The target is the FAD assembly factor SdhE from Alphaproteobacteria, or possibly one domain of it: MRSIRRGIKEMDILLKGFADENLAQMDDETLEIYEAILNENDQDLYQWVTGQAAAPEPLAGLIKTISQTYQK

The starting binder is an antibody Fv with heavy and light variable domains: VH: EVQLVESGGGLVQPGGSLRLSCAASGFTFDDYSIHWVRQAPGKGLEWVARIDPDDGDTRYADSVKGRFTISADTSKNTAYLQMNSLRAEDTAVYYCARTKIFGGTTRRPLRYWGQGTLVTVSS VL: DIQMTQSPSSLSASVGDRVTITCRASQDLYYSRYNYLAWYQQKPGKAPKLLIYWASNLASGVPSRFSGSGSGTDFTLTISSLQPEDFATYYCQQSGSEPYTFGQGTKVEIK

Predicted complex (target, then binder):
């Protein structure tokens, strides 16, 4: 059973904050990638955003941008 | 609004040359790969070429290598397809399309397409 | 090069029918979590329109009666209840490696 330490709430807050700051600037392709990210499980998202695992290739660019926001 | 507008199609004799243009507007040109895809009358779709305007990287289908050259002018937000040594089998509607560049990957579907320009190669 | 084979080449169906179109790739399209298979609709005289990307993701603005499934080498486009505006030719396309390649198309005719 995966640990809940990563917290669905923390990832949800981060993703919501990223969307609130960036939504108006996202083109349709980026919005589709963001939607795909929202459909991934929170454990994998946490590992990708924190750099504990490599993000899937098609998500990697946007995950990198989100990760930079997280480190602030 | 995203727009891609092809131009430069027409009638040309075998062995001749033609240059197609793909004028882009409504987006940051350097953030996207530009592709050419063609469709012979009554036939399916065939990918022809790609250019990444940011670094100039290009790829070609084997059917056009050595005869066609894709290029881009970022100051004009325009991609070009120079077609030399044209053959009857090059007769097609030529579409341009874009894909978003994310971290250098090219594994993207073709979301936005122009309306196409017809090239007819006939004596 | 990856060959893409669609079946059937054409079909005729009534409004309201469930329609399935299959696409087979000569090589596995799975890479880094996703299957790089797209579906397009093309109406006469128009450019292709993206319906499905990465095998199963519905593109923005596409009606929910369209769905994609499959993995690896075998993929399916389903129209759950065919509408008059769905008369078109449908293409699968792999975007996993260049050259990108398309299936030969499936023409859907509505009776």
């Amino acid at each position: 059973m995966r640990s809940i330490r990563r917290g669905i709430k923390e990832m949800d807050i981060l993703l919501k904050g990223f969307a609130d700051e960036n939504l108006a600037q996202m083109d349709d392709e980026t919005l589709e990638i963001y939607e795909a990210i929202l459909n991934e499980n929170d454990q994998d998202l946490y590992q990708w955003v924190t750099g504990q695992a490599a993000a899937p290739e098609p998500l990697a660019g946007l995950i990198k941008t989100i990760s930079q926001t997280y480190q602030k | 609004e995203v727009q891609l507008v092809e131009s430069g199609g027409g009638l040309v004799q075998p062995g001749g040359s033609l240059r197609l243009s793909c004028a882009a507007s409504g987006f940051t040109f350097d953030d996207y790969s530009i592709h050419w895809v063609r469709q012979a009358p009554g036939k399916g779709l065939e990918w022809v070429a790609r250019i990444d305007p940011d670094d100039g990287d290009t790829r070609y289908a084997d059917s056009v290598k050595g005869r066609f050259t894709i290029s881009a002018d970022t100051s004009k937000n325009t991609a070009y397809l120079q077609m030399n040594s044209l053959r009857a089998e090059d007769t097609a509607v030529y579409y341009c399309a874009r894909t978003k560049i994310f971290g250098g990957t090219t594994r993207r579907p073709l979301r936005y397409w122009g309306q196409g320009t017809l090239v007819t190669v006939s004596s | 090069d990856i060959q893409m084979t669609q079946s059937p080449s054409s079909l005729s169906a009534s409004v309201g029918d469930r329609v399935t179109i299959t696409c087979r790739a000569s090589q596995d399209l799975y890479y880094s979590r996703y299957n790089y298979l797209a579906w397009y609709q093309q109406k006469p005289g128009k450019a292709p329109k993206l319906l499905i990307y990465w095998a199963s993701n519905l593109a923005s603005g596409v009606p929910s009666r369209f769905s994609g499934s499959g993995s690896g080498t075998d993929f399916t486009l389903t129209i759950s209840s065919l509408q008059p505006e769905d008369f078109a030719t449908y293409y699968c396309q792999q975007s996993g490696s260049e050259p990108y390649t398309f299936g030969q198309g499936t023409k859907v005719e509505i009776k």

The site is largely helical and acidic. It includes the target's D27, D28, E29, E32, E40, D44 and E57, along with nonpolar surface at I33, W48, P56, P58 and L59. The antibody meets it mainly through CDR-H3, CDR-L1 and CDR-L2. Numbering runs sequentially along each chain, and residues not marked heavy or light are the target's.

Nothing here is measured in a lab: the structures are predicted, and each outcome is judged by the prediction model's score for the interface. Every design is built on and compared with the baseline, the best design so far.

What does light Y36D/A59M do?

The score is about level, so the baseline stays. Light Y36 rests against P58, a contact the aspartate gives up, while the longer light M59 packs against E32, which alanine only grazes. Heavy R107 also loses its salt bridge to E57, and heavy K100 gains a hydrogen bond to T30. Gains and losses may cancel.

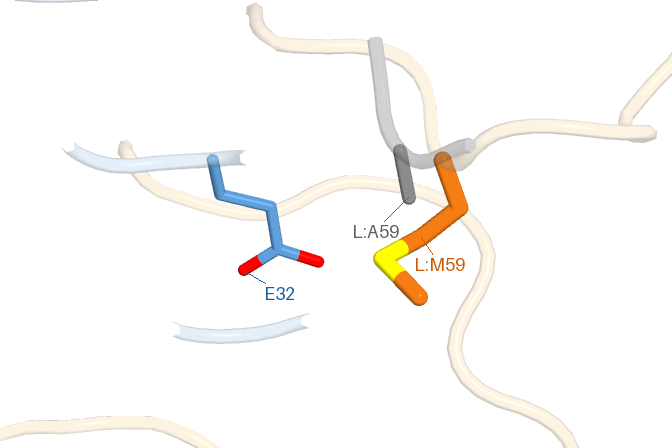
Light A59M beside target E32, with the old side chain gray, the new one orange and the target blue. Dashes in these pictures mark polar contacts in a single prediction; the description keeps to bonds found in a majority of the models.

How does heavy R107H with light Y31R/S32Y fare?

It ties with the baseline and is not kept. Heavy H107 replaces a salt bridge to E57 with a hydrogen bond and packing. Light positions 31 and 32 both let go of E57, but light Y32 packs on A55 and P56 and hydrogen-bonds to W48 and the A54 backbone, perhaps making up the difference.

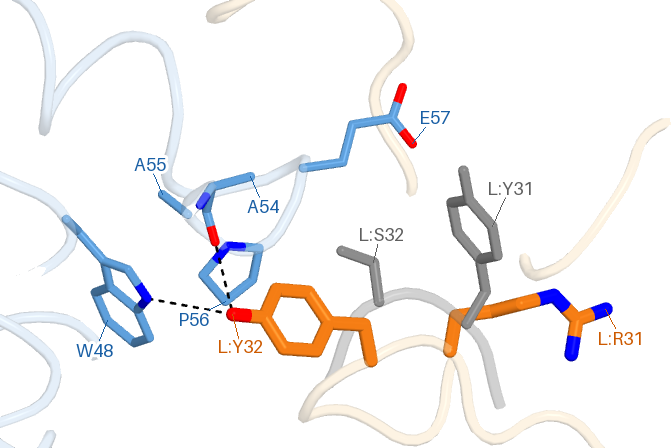
Light S32Y and Y31R near target W48, A54, A55, P56 and E57.

What happens with light S32R/Y34H?

This design is far inferior by the score, and no reliable pose emerges. In the baseline, light S32 hydrogen-bonds to the E57 backbone, while light Y34 hydrogen-bonds to E40 and lies against P58 and L59. The shorter histidine may not span both sites, though either swap could be responsible.

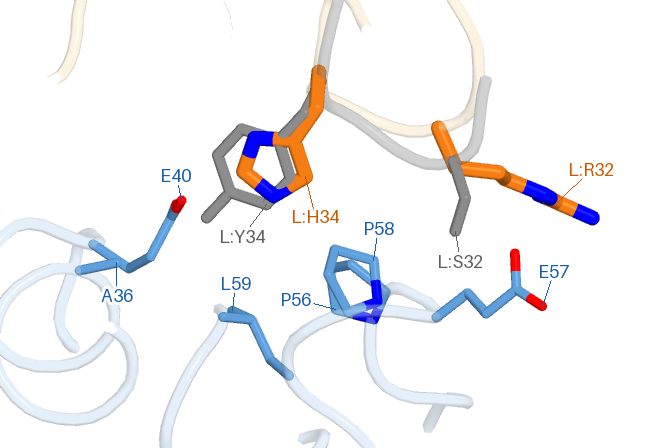
Light Y34H and S32R, laid onto the earlier pose, near target E40 and P56 to L59.

And heavy R108T with light S32L?

The score marks it inferior, with an uncertain pose. Heavy R108 packs on P58 and hydrogen-bonds to its backbone, a reach threonine probably lacks. Leucine has no hydroxyl to offer the E57 backbone in place of light S32's. Either loss could matter.

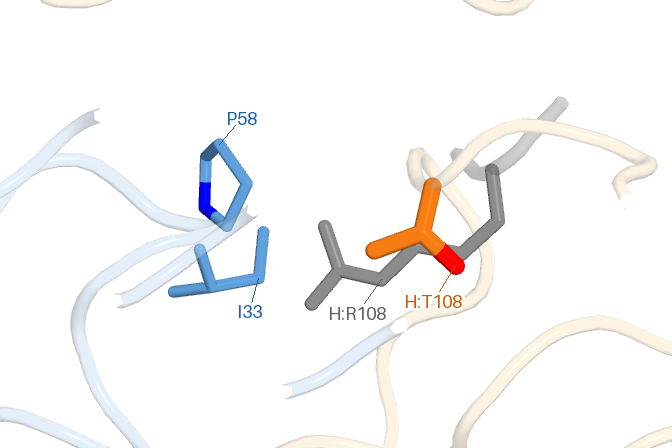
Heavy R108T near target I33 and P58.

Does heavy S33A/T105D make a difference?

Hardly any by the score, and the baseline stands. Heavy position 33 has no lasting target contact before or after. Heavy T105 hydrogen-bonds to E57, whereas the aspartate sets one negative charge beside another. That should be unfavorable, so this loop position seems forgiving.

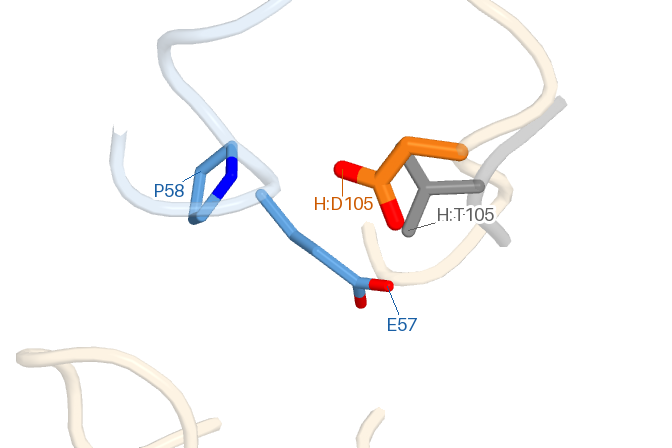
Heavy T105D near target E57 and P58.

What comes of heavy Y32G with light Y34G?

The result is far inferior, and the model cannot place the antibody with confidence. Glycine removes the side chains that hydrogen-bond to D27 and E40, along with the ring covering P58 and L59. It may also loosen both loops.

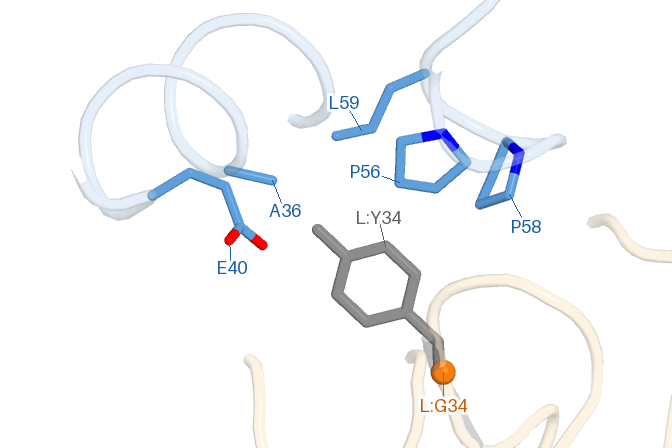
Light Y34G, laid onto the earlier pose, near target A36, E40, P56, P58 and L59.

How about heavy R98S/R108D with light A59E?

By the score it is far inferior, with no dependable pose. The swaps remove heavy R98's salt bridge partnership with E29, replace the arginine on P58, and put a glutamate at the position next to E32. Losing two positive charges and adding two negative ones plausibly repels this acidic site.

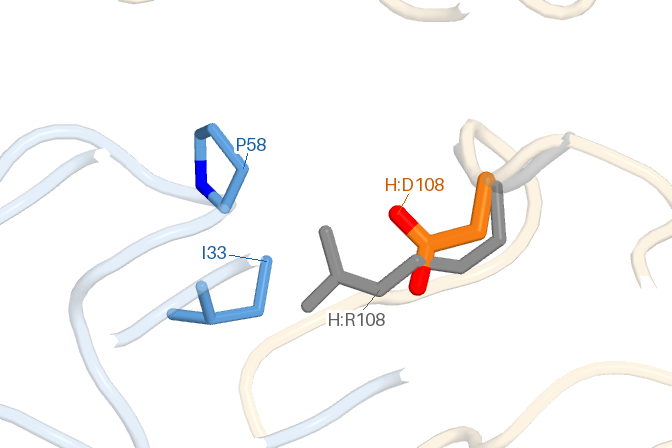
Heavy R108D, laid onto the earlier pose, near target I33 and P58.

Where does heavy F102I/T105D land?

It lands about even, so neither swap is kept. Heavy F102 packs against T30 and I33, and isoleucine keeps I33 while trading T30 for G61. An aromatic ring appears unnecessary here. Heavy D105 again sits near the like-charged E57 without evident cost.

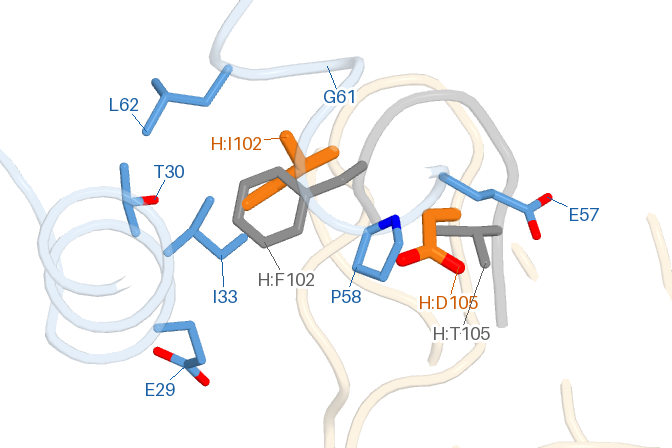
Heavy F102I and T105D near target T30, I33, E57 and G61.

What is the effect of heavy T105F with light Y34F?

It scores as inferior, and its pose is unsettled. Both swaps remove a hydroxyl that bonds to a glutamate: E57 for heavy T105, E40 for light Y34. Since aspartate is tolerated at heavy 105, the lost E40 bond is a reasonable suspect, although the new ring's bulk at heavy 105 could also contribute.

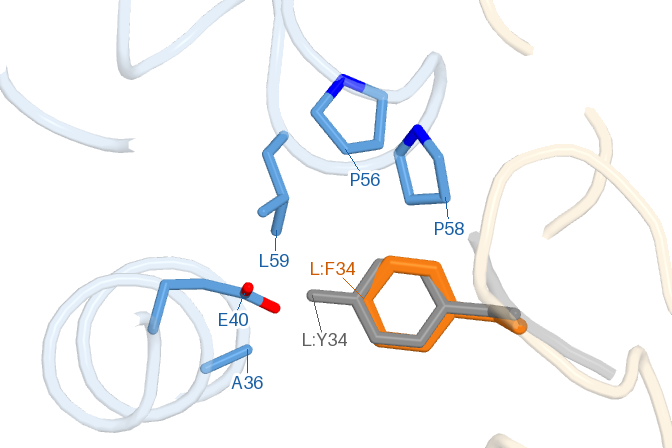
Light Y34F near target A36, E40, P56, P58 and L59.

What about heavy F102I/Y112R with light Y53F?

This design is superior by the score and becomes the baseline. Heavy R112 forms a salt bridge with D28, where tyrosine offered a hydrogen bond and packing. Heavy I102 keeps I33, and light F53, a framework residue, stays against E32 without its former bond to the backbone. Heavy K100 gains hydrogen bonds to E29 and T30. The new charge pair is an attractive explanation, but the swaps are not separated.

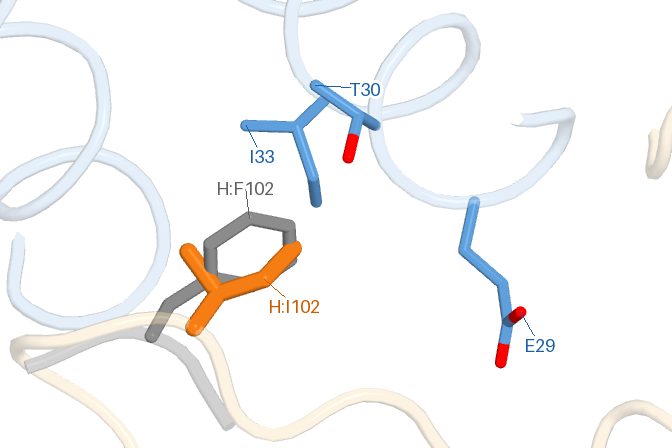
Heavy F102I near target E29, T30 and I33.

How does heavy R108N with light Y31R compare?

It is inferior to the new baseline. There, heavy R108 packs on I33, whereas asparagine merely brushes P58. Light R31 gives up the tyrosine's packing on E57, and light S32 loses its bond to that residue's backbone. Light Y31R also appears in a tied design, which tentatively points to heavy 108.

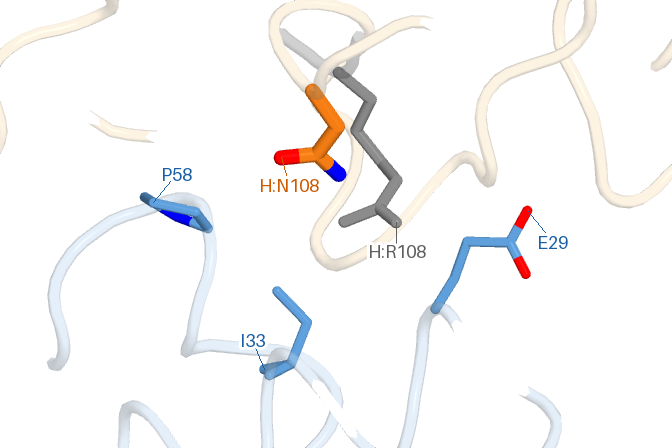
Heavy R108N near target E29, I33 and P58.

What follows from heavy G103V with light W54F?

A far inferior score follows, without a trustworthy pose. Light W54 spreads across I33, P58 and L59, and a smaller ring may cover that nonpolar patch poorly. Heavy G103 makes no regular target contact, but a branched valine could distort CDR-H3.

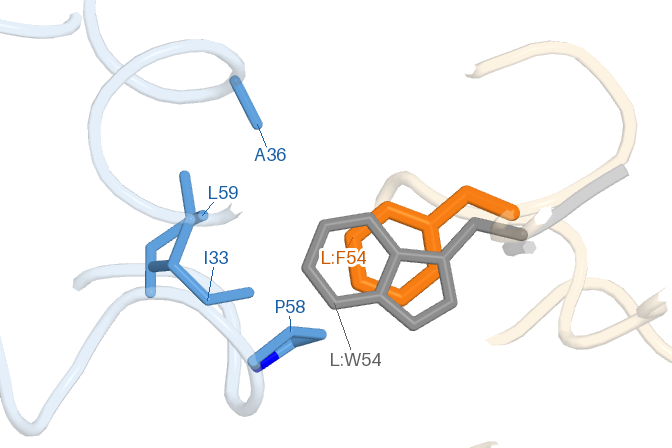
Light W54F near target I33, A36, P58 and L59.

How does light S32K/S60Y turn out?

It comes out far inferior, and the predicted pose is unreliable. Light S32 bonds to the E57 backbone, and light S60 uses its own backbone to bond to E32. Larger side chains might disturb these close approaches, though light 32 accepts tyrosine in another design, so size alone is an incomplete explanation.

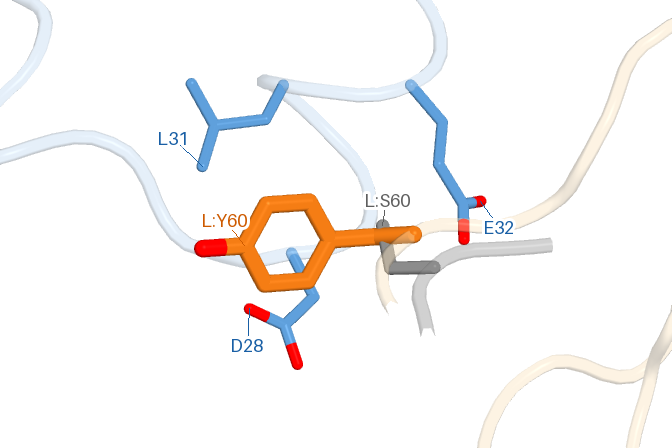
Light S60Y near target D28, L31 and E32.

What does heavy K100R with light F53Y bring?

The score rates it far inferior, with no convincing placement. Heavy K100 forms a salt bridge with D27 and hydrogen bonds with E29 and T30. Arginine keeps the charge, but its broad tip may not fit there. Light F53Y only restores the starting residue against E32, making the lysine swap the likelier cause.

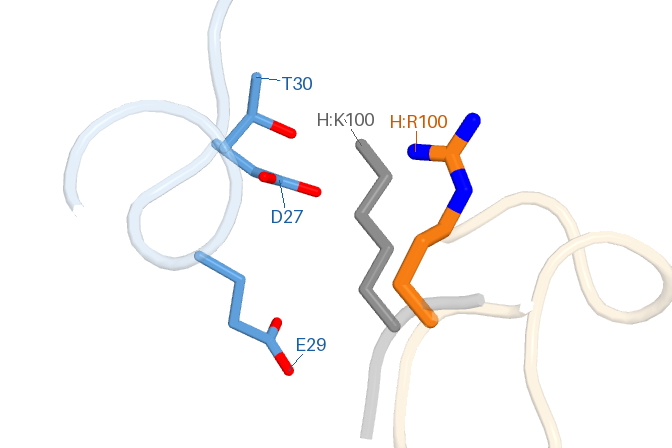
Heavy K100R, laid onto the earlier pose, near target D27, E29 and T30.

And heavy R108Y with light Y100F?

The pair is superior by the score, and both swaps are carried forward. Where heavy R108 packs only on I33, tyrosine lies across E29, E32 and I33 and hydrogen-bonds to E32. Its ring and hydroxyl seem well matched to this partly nonpolar, partly acidic surface. Light position 100 has no sustained target contact either way, though an indirect contribution remains possible.

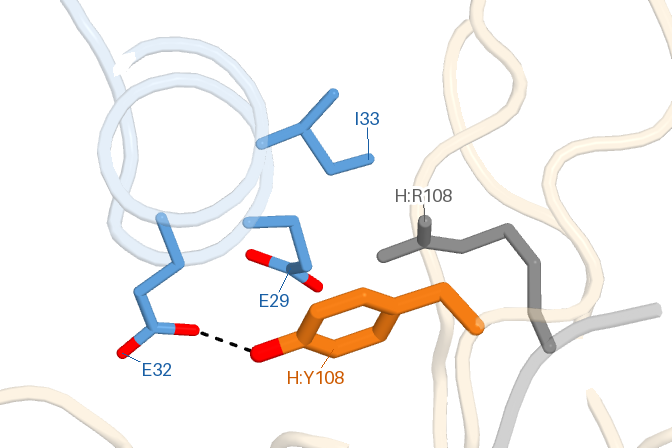
Heavy R108Y near target E29, E32 and I33.

What does heavy L110F with light A59V change?

It gives a superior design, which takes over as the baseline. Heavy position 110 makes no stable contact as either residue, and light V59 only skims E32, as alanine does. The contacts do not explain the gain, though better support for the loops is one possibility.

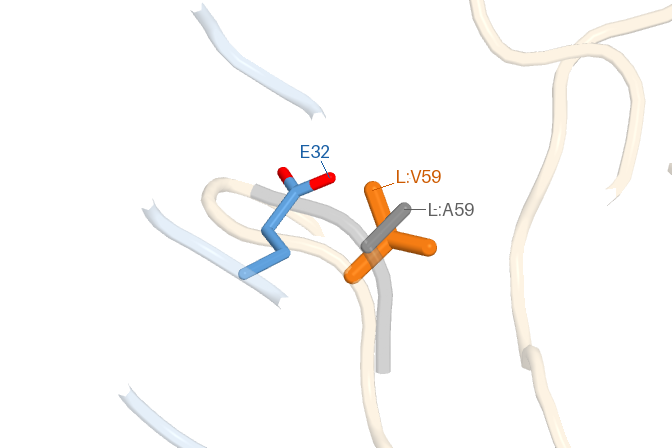
Light A59V beside target E32.

How does heavy Y32Q with light Y34H/S60Y do?

It is far inferior by the score. Heavy Q32 loses the tyrosine's hydrogen bond to D27. Light H34 still packs on P58 and L59, and adds P56, but no longer bonds to E40. Light Y60 gains packing and hydrogen bonds at L31 and E35, which apparently do not compensate and may themselves shift the fit.

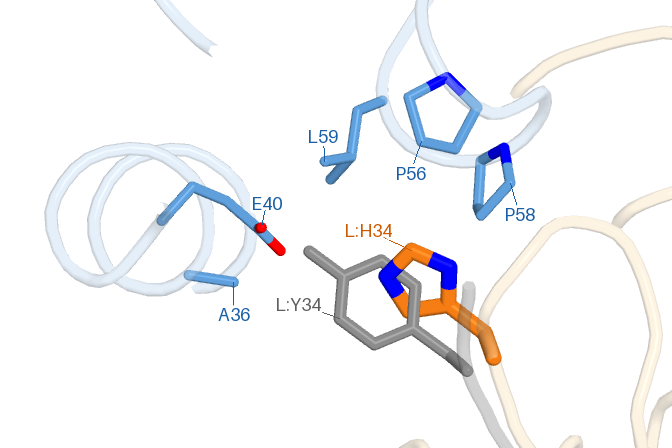
Light Y34H near target A36, E40, P56, P58 and L59.

Which design is best overall?

It carries heavy F102I/R108Y/L110F/Y112R and light Y53F/A59V/Y100F, is far superior to the start by the score, and has a confidently predicted interface: VH: EVQLVESGGGLVQPGGSLRLSCAASGFTFDDYSIHWVRQAPGKGLEWVARIDPDDGDTRYADSVKGRFTISADTSKNTAYLQMNSLRAEDTAVYYCARTKIIGGTTRYPFRRWGQGTLVTVSS VL: DIQMTQSPSSLSASVGDRVTITCRASQDLYYSRYNYLAWYQQKPGKAPKLLIFWASNLVSGVPSRFSGSGSGTDFTLTISSLQPEDFATYYCQQSGSEPFTFGQGTKVEIK

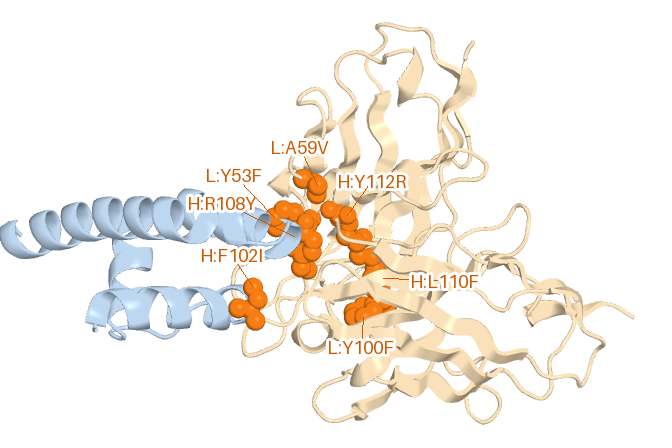
The whole final complex, with the target pale blue, the binder pale orange and side chains that differ from the start as orange spheres.

What does this target want from a binder?

The predictions favor well-placed positive charge against its acids. Heavy R98 pairs with E29, heavy K100 with D27, heavy R107 with E57, heavy R111 with D28 and E32, and heavy R112 with D28. Light R33 pairs with E40 and D44. Position appears to matter as much as charge, since lysine seems preferred to arginine at heavy 100.

They also favor broad rings on the surface around I33, P58 and L59, supplied by light W54, light Y34 and heavy Y108. Tyrosine suits positions that can also reach an acid, as light Y34 does with E40, heavy Y108 with E32 and heavy Y32 with D27. Nonpolar side chains serve at heavy 102 and light 53.

The predictions argue against replacing light Y34 or heavy Y32, shrinking light W54, putting short polar residues at heavy 108, placing tyrosine at light 60 or a long basic residue at light 32, and making the binder much more acidic, although one aspartate at heavy 105 is tolerated. Because every design combines swaps, these preferences are inferences, and real binding remains untested.